# Substitutions in a nanobody against a Rhodococcus monooxygenase

The target was a monooxygenase from Rhodococcus.

Target sequence: MTTLFVLDVPENTAIAAVAGQDSAVEIDRIGPYFRIRSAGEIVIDRRATGCRHAVWYSGVAGLHRSRILQWDKDAMRVDAL

Starting nanobody, numbered sequentially along the chain: QVQLQESGGGLVMTGGSLRLSCAVSGRVHTILAVAWFRQAPGKEREFVSGMWLPLSSTYSADSVKDRFTISRDKTKNTVYLQMNSLKPEDTAVYYCAAGTNSYEYAVVKEEEYDYWGQGTQVTVSS

Computed backbone of the complex, before any changes:
């Protein structure tokens, strides 16, 4: 299962909210993190988050058995290894 | 920017059920919370039930928590309030509200909601 961790702070809430608009994505909390999981690819549109450049490129706290396929001005795409 | 459209209100007998809908449109990506508030004649508007969207966490006022359930359909950008076991004291105009506050505690706070629907009347008769 594709798994992305994002630190649970106000600056990152929009990242979790946009990820969770996909019905295939489940989000919960573990420790200080949003844990974002999907059976498929996680796709997060940058413009939809409204994040500033610094927030967007510092948003990934971790991955579990997953890799980043794209992380640029357009989107973050994460898939299983 | 964000538009809210309530529907599903009406007249129902004590013990009956209604499902309210709130369709959210416009810049929906900025919305972090959706909630229902109600106002009975001569009373202040009060929190009924709300959802913090990042986790789909739900909150309800004590007076309704065993009878009302908030849910959403992500594919339709629609939030629902299922109201069961309705009582005359539930008679009110029900408002859908949406907010952008990043803090989960803001879900229950009326002042943290920037967008409001026009309201839908729910009347529960004896």
């Amino acid at each position: 299962m594709t798994t992305l961790f994002v630190l649970d702070v106000p600056e990152n809430t929009a990242i979790a909210a946009v990820a969770g608009q996909d019905s295939a994505v489940e989000i919960d909390r573990i420790g200080p993190y949003f844990r974002i999981r999907s059976a498929g690819e996680i796709v997060i549109d940058r413009r939809a988050t409204g994040c500033r450049h610094a927030v967007w490129y510092s948003g990934v706290a971790g991955l579990h058995r997953s890799r980043i396929l794209q992380w640029d001005k357009d989107a973050m795409r994460v898939d299983a290894l | 920017q964000v538009q809210l459209q309530e529907s599903g209100g009406g007249l129902v007998m004590t013990g009956g059920s209604l499902r309210l809908s709130c369709a959210v449109s416009g810049r929906v990506h900025t919305i972090l919370a959706v909630a229902w508030f109600r106002q009975a004649p001569g009373k202040e508007r009060e929190f009924v039930s709300g959802m913090w969207l990042p986790l789909s966490s739900t909150y309800s006022a004590d007076s309704v928590k065993d009878r009302f359930t908030i849910s959403r359909d992500k594919t339709k950008n629609t939030v629902y309030l299922q109201m069961n076991s309705l009582k005359p004291e539930d008679t009110a105009v029900y408002y859908c509200a949406a907010g952008t506050n990043s803090y989960e505690y803001a879900v229950v706070k009326e002042e943290e909601y920037d967008y409001w629907g026009q309201g839908t009347q729910v009347t529960v008769s004896s």

All structures and effects on binding described here were computed rather than measured, and they may be mistaken.

## Y103W

The first candidate replaced Tyr103, which lay in the binder's CDR3 loop against the target's Pro10, with tryptophan. Computed binding went down, and the starting design remained the running best. The complex could not be modelled reliably, so the new contacts were unknown. Aromatic rings often stack well on proline, but the larger indole may have been hard to accommodate here.

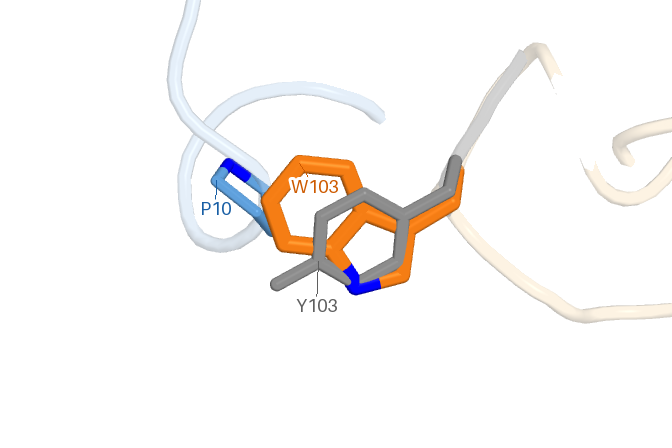
Y103W beside the target's Pro10, with the old side chain in gray, the new one in orange and target residues in blue. Dashes in these pictures mark polar contacts in a single prediction; the text goes by what most predictions agree on, which may be fewer bonds.

## E104D

Glu104 in CDR3, which formed a salt bridge with the target's Arg29, was changed to aspartate. The candidate came out behind in the prediction and was set aside. No dependable pose emerged. Since aspartate keeps the charge but is one methylene shorter, the salt bridge probably depended on the reach of glutamate.

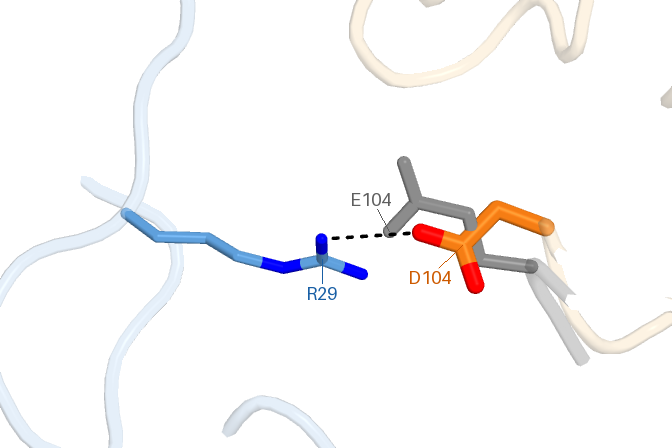
E104D with the target's Arg29.

## Y105S

Serine took the place of Tyr105, a CDR3 residue with no persistent contact with the target. Computed binding was essentially unchanged, and the running best kept its tyrosine. Serine did not engage the target either, suggesting that this position contributed little to the interface.

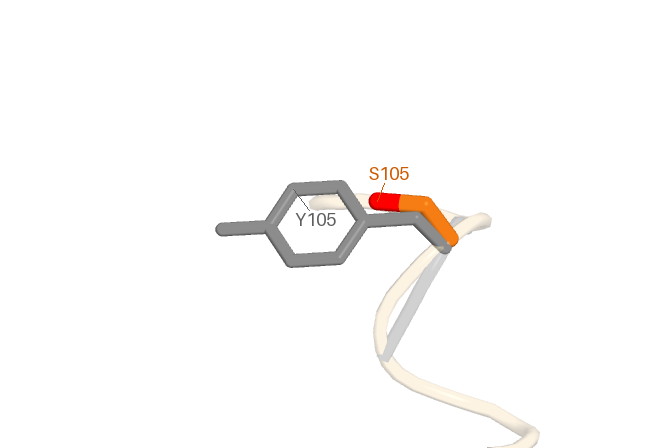
Y105S, with no target residue near enough to be shown.

## L55V

Leu55 in CDR2 rested on the target's strand residues Ile27, Asp28, Arg29 and Phe34, and was changed to valine. Computed binding went up, making this candidate the running best.

Valine touched the same residues. Elsewhere, the binder's Pro54 gained contact with the target's Phe34, and its Ser102 formed a backbone hydrogen bond to the target's Thr13. A shorter, β-branched side chain may have covered the same patch while letting the neighboring loops settle closer.

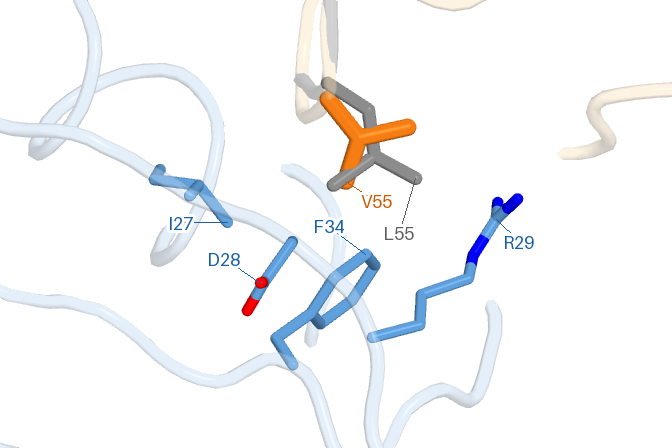
L55V against the target's Ile27, Asp28, Arg29 and Phe34.

## S102D

The binder's Ser102, which touched the target's Pro10 and made the backbone hydrogen bond to Thr13, became aspartate. This candidate fell behind the running best in the prediction and was dropped. Aspartate still met Pro10, but the hydrogen bond disappeared, as did the contact between the binder's Tyr103 and that proline. A carboxylate is costly to remove from water without a compensating partner, and it may have unsettled this part of CDR3.

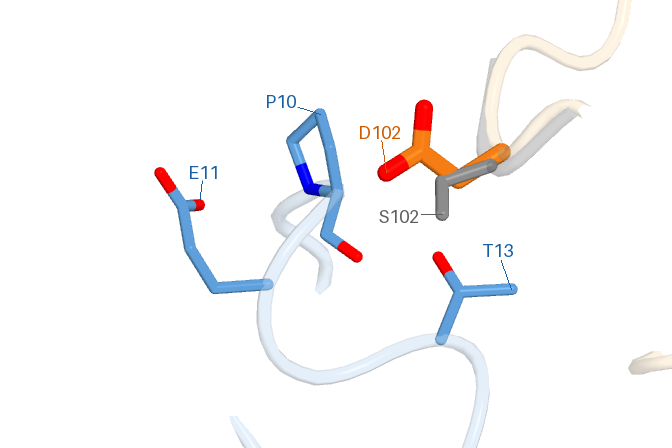
S102D near the target's Pro10, Glu11 and Thr13.

## W52N

Asparagine was substituted for Trp52, a CDR2 residue lying against the target's Thr13. Computed binding went down sharply, so tryptophan was retained. The candidate had no reliable placement on the target. In the starting design the indole had also reached the target's Arg29 and Phe34, and a small polar amide presumably could not replace so broad a packing surface.

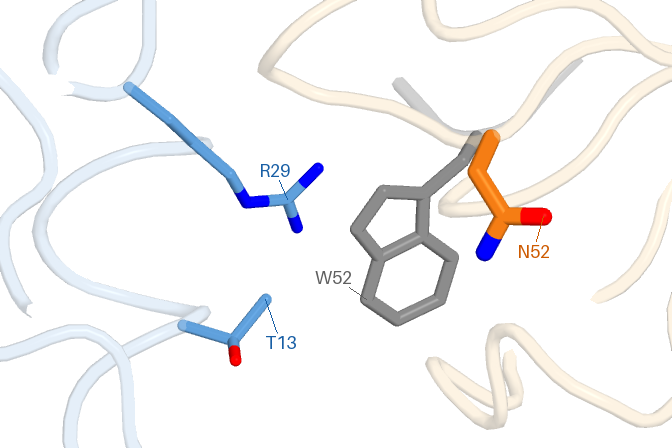
W52N with the target's Thr13 and Arg29.

## L32P

Leu32 in CDR1, also in contact with the target's Thr13, was changed to proline. The prediction placed the candidate about level with the running best, and it was not carried forward. Proline maintained the contact, although the binder's Pro54 lost its own with Thr13. A compact nonpolar ring apparently served about as well as leucine.

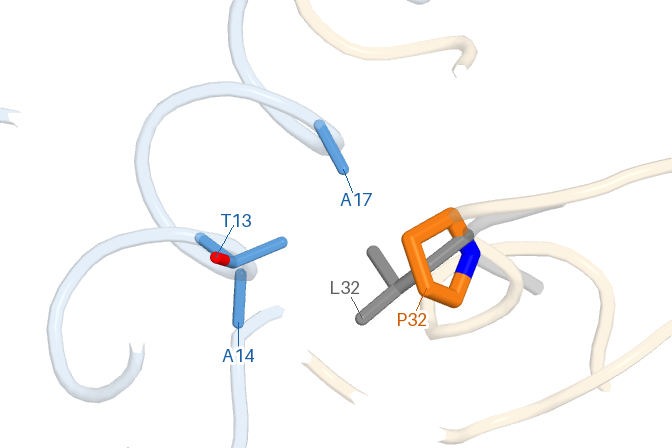
L32P beside the target's Thr13, Ala14 and Ala17.

## V28I

Val28 in CDR1, which only grazed the target's Gln21, was lengthened to isoleucine. Computed binding held steady, and the running best stayed as it was. Isoleucine made the same marginal contact, so its extra carbon probably found little surface to bury.

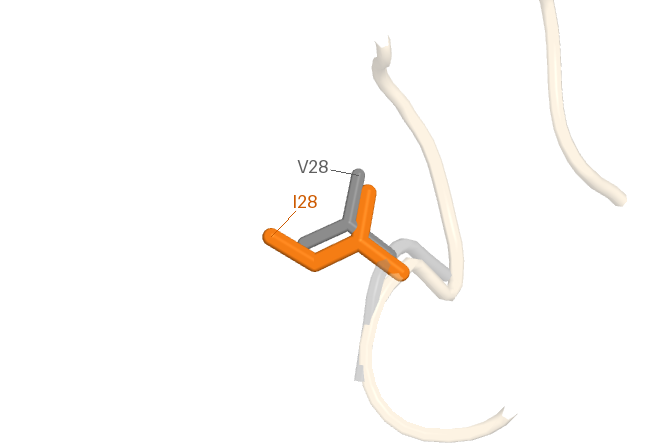
V28I, with no target residue within drawing distance.

## Y103R

Arginine replaced the binder's Tyr103, whose ring lay on the target's Pro10. The candidate came out roughly even in the prediction, and tyrosine stayed. Arginine also rested on Pro10, while the binder's Ser102 gained packing against the target's Thr13. Its long aliphatic stem and flat guanidinium group may have stood in for the ring, implying that aromatic character was not essential.

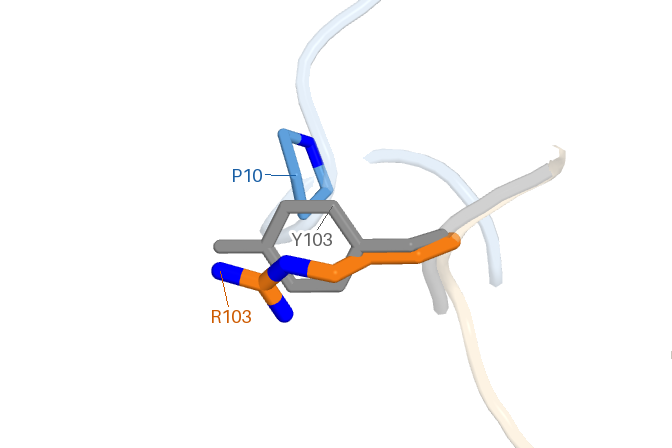
Y103R with the target's Pro10.

## L32I

The binder's Leu32, lying against the target's Thr13, was exchanged for its isomer isoleucine. This candidate came out ahead in the prediction and became the running best, carrying L32I along with L55V.

Isoleucine kept the contact, but other binder residues rearranged around that threonine: Ser102 traded its backbone hydrogen bond for packing, and Pro54 no longer touched it. These exchanges did not clearly explain the gain. Branching nearer the backbone may have fitted the face of the target helix more closely.

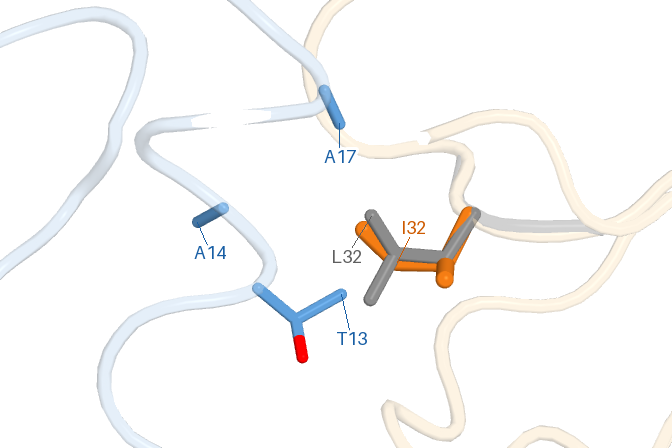
L32I beside the target's Thr13, Ala14 and Ala17.

## I32V and Y103T

Two binder residues were shortened together: Ile32, on the target's Thr13, became valine, and Tyr103, on its Pro10, became threonine. Computed binding went down, and neither substitution was kept.

Valine still reached Thr13, whereas threonine made no lasting contact. The binder's Ser102 also lost its packing on Pro10 and Thr13, and its Trp52 parted from the target's Arg29. A loosening of CDR3 seemed a likely cause, although the loss could not be assigned to either substitution alone.

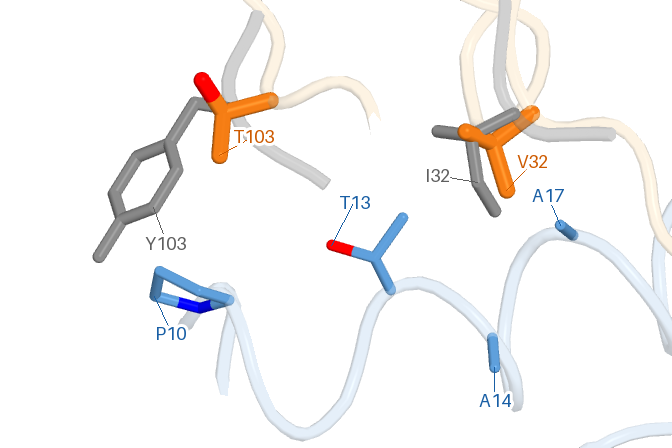
I32V and Y103T with the target's Pro10, Thr13, Ala14 and Ala17.

## Y103S

In this candidate the binder's Tyr103, packed against the target's Pro10, was changed to serine. It finished behind the running best in the prediction and was discarded. Serine did not stay in touch with the target, and the adjacent Ser102 lost Pro10 as well. Given that arginine had been tolerated, position 103 appeared to need enough length to cover the proline and support its neighbor.

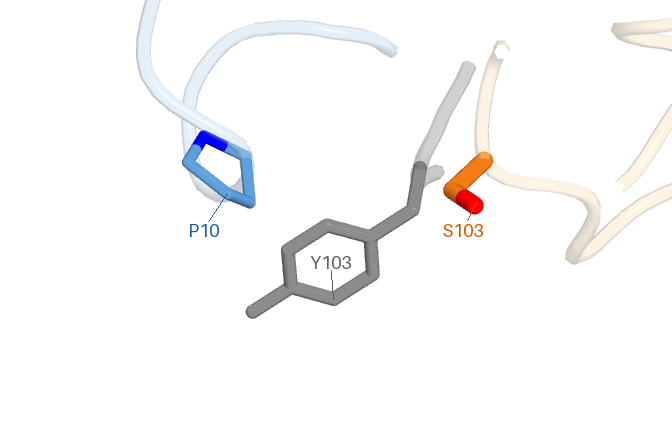
Y103S with the target's Pro10.

## V28I and H29V

In CDR1, Val28, which brushed the target's Gln21, became isoleucine, and His29, which leaned on the target's Ala48, became valine. Computed binding went up, and both substitutions joined the running best.

Neither new side chain made a stable target contact. Instead, the binder's Thr30 packed against the target's Val18 and hydrogen-bonded to the backbone of Ala48, while the binder's Ser102 gained a hydrogen bond to the backbone of the target's Pro10. The benefit was therefore probably indirect, arising from a change in how CDR1 lay. The earlier neutrality of V28I pointed toward H29V, but that substitution was never examined alone.

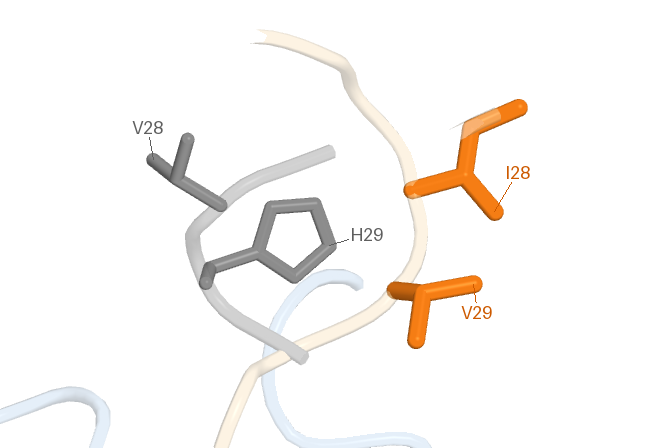
V28I and H29V, with the old binder laid onto the new pose and no target residue close enough to be drawn.

## P54L

Pro54 in CDR2, which contacted the target's Ala17 and Phe34, was replaced by leucine. The candidate came out far behind in the prediction, and proline was kept.

Leucine touched those residues and also the target's Thr13 and Ala16. However, the binder's Thr30 lost its hold on the target's Val18 and Ala48, and Trp52 in CDR2 lost Thr13. The larger side chain may have wedged the surfaces apart, and removing proline may also have relaxed a useful loop shape.

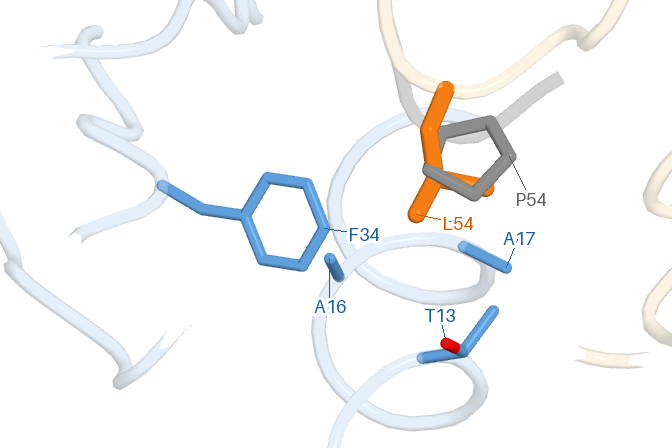
P54L among the target's Thr13, Ala16, Ala17 and Phe34.

## T30G and I32R

Glycine replaced the binder's Thr30, which engaged the target's Val18 and Ala48, and arginine replaced its Ile32, which lay on the target's Thr13. Computed binding stayed about the same, leaving the running best in place.

The pose nevertheless shifted. Gly30 only skimmed Thr13, but Arg32 formed a salt bridge with the target's Asp8, hydrogen-bonded to Thr13 and the Val9 backbone, and packed against Pro10 and Thr13. The binder's Arg27 bonded to the backbone of the target's Thr49, and its Val29 met the target's Ala14 through packing and a hydrogen bond between backbones. Meanwhile, the binder's Trp52, Val55 and Lys74 lost packing on the target's Thr13, Phe34 and Gly20, respectively. The new, largely polar interactions seemingly just offset those given up.

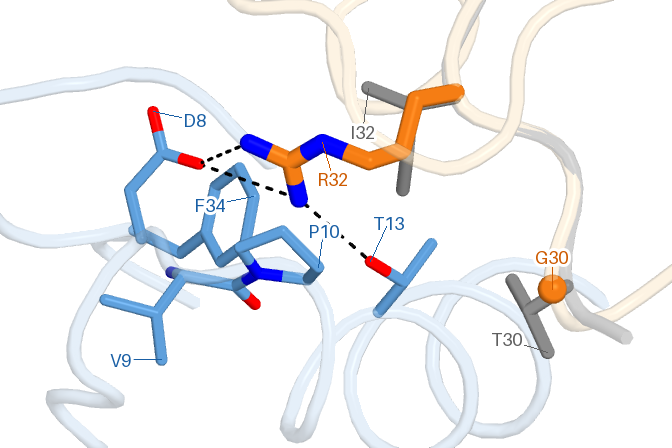
T30G and I32R with the target's Asp8, Val9, Pro10, Thr13 and Phe34, the old binder laid onto the new pose.

## S102M

The binder's Ser102, nestled against the target's Pro10 and Thr13 and hydrogen-bonded to the Pro10 backbone, was changed to methionine. Computed binding dropped steeply, and the candidate was set aside. Methionine held no consistent contact with the target. It lacks a hydroxyl and was probably too long for the space that serine had occupied.

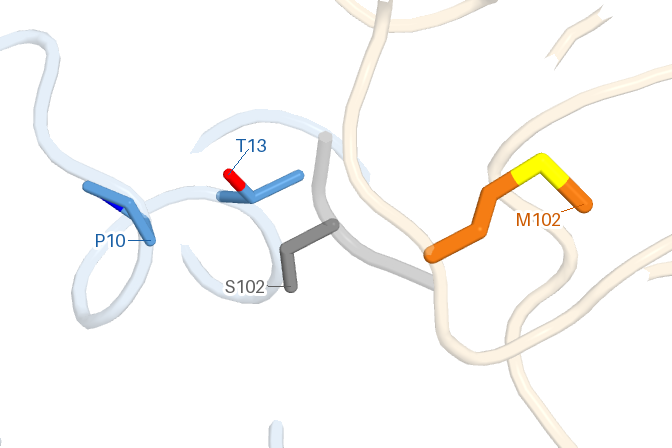
S102M near the target's Pro10 and Thr13.

## I32L

The binder's Ile32, in contact with the target's Thr13, was returned to leucine. The prediction put this candidate behind, so isoleucine remained. Leucine still touched Thr13, but the binder's Ser102 no longer did, and its framework residue Lys74 lost a hydrogen bond to the backbone of the target's Asp22. This agreed with the earlier L32I result and suggested that branching here influenced the seating of the whole binder.

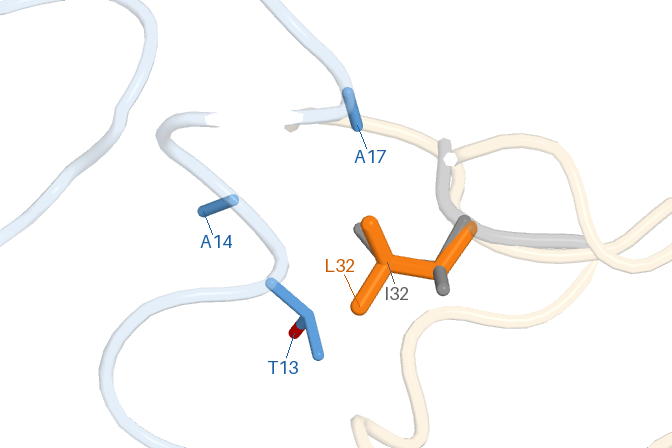
I32L beside the target's Thr13, Ala14 and Ala17.

## T30S and Y103I

The binder's Thr30, which touched the target's Val18 and bonded to the Ala48 backbone, became serine, while its Tyr103, on the target's Pro10, became isoleucine. Computed binding went down, and the pair was not adopted.

Ser30 retained only a glancing contact with Ala48, against which the binder's Val29 now packed, and Ile103 still met Pro10. Losing the threonine methyl group may have cost the Val18 contact and left the hydroxyl less well positioned, but a contribution from Y103I could not be excluded.

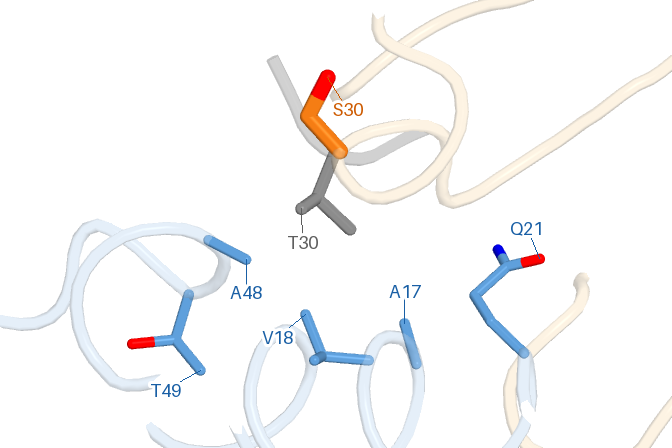
T30S with the target's Ala17, Val18, Gln21, Ala48 and Thr49.

## The resulting design and the target's preferences

The best design overall carried V28I, H29V, L32I and L55V. It came out far ahead of the starting nanobody in the prediction, and its interface was modelled with confidence.

Final sequence: QVQLQESGGGLVMTGGSLRLSCAVSGRIVTIIAVAWFRQAPGKEREFVSGMWLPVSSTYSADSVKDRFTISRDKTKNTVYLQMNSLKPEDTAVYYCAAGTNSYEYAVVKEEEYDYWGQGTQVTVSS

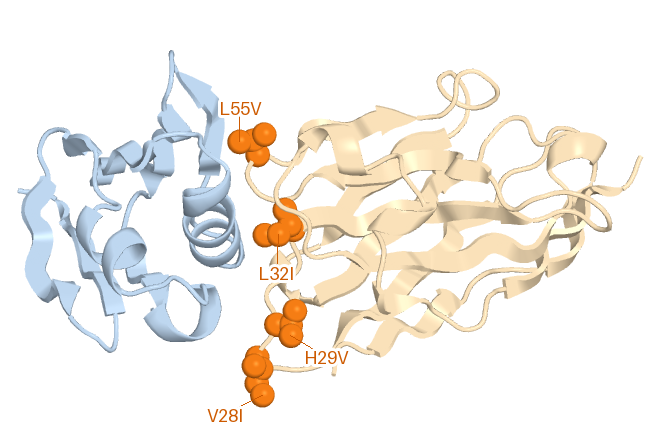
The whole final complex, with the target in pale blue, the binder in pale orange and the side chains that differ from the start as orange spheres.

The predictions favored a binder with closely fitted nonpolar side chains across the target's Thr13 helix and neighboring strands: isoleucine at position 32, a broad tryptophan at 52, a compact proline at 54 and valine at 55. In CDR3 they favored a small hydroxyl side chain at 102, tyrosine or arginine at 103 to cover the target's Pro10, and glutamate at 104 to reach its Arg29. The binder's Thr30 engaged the target's Val18 and Ala48 when preceded by Ile28 and Val29. Framework Lys74, which was never varied, hydrogen-bonded to the target backbone at Gly20, Asp22 and Val25.

The predictions weighed most heavily against asparagine at binder position 52, leucine at 54 and methionine at 102. They also disfavored aspartate at 102 or 104, and either serine or tryptophan at 103. In general, they favored modest changes of shape that preserved the surrounding interface over larger side chains that gained contacts at their neighbors' expense.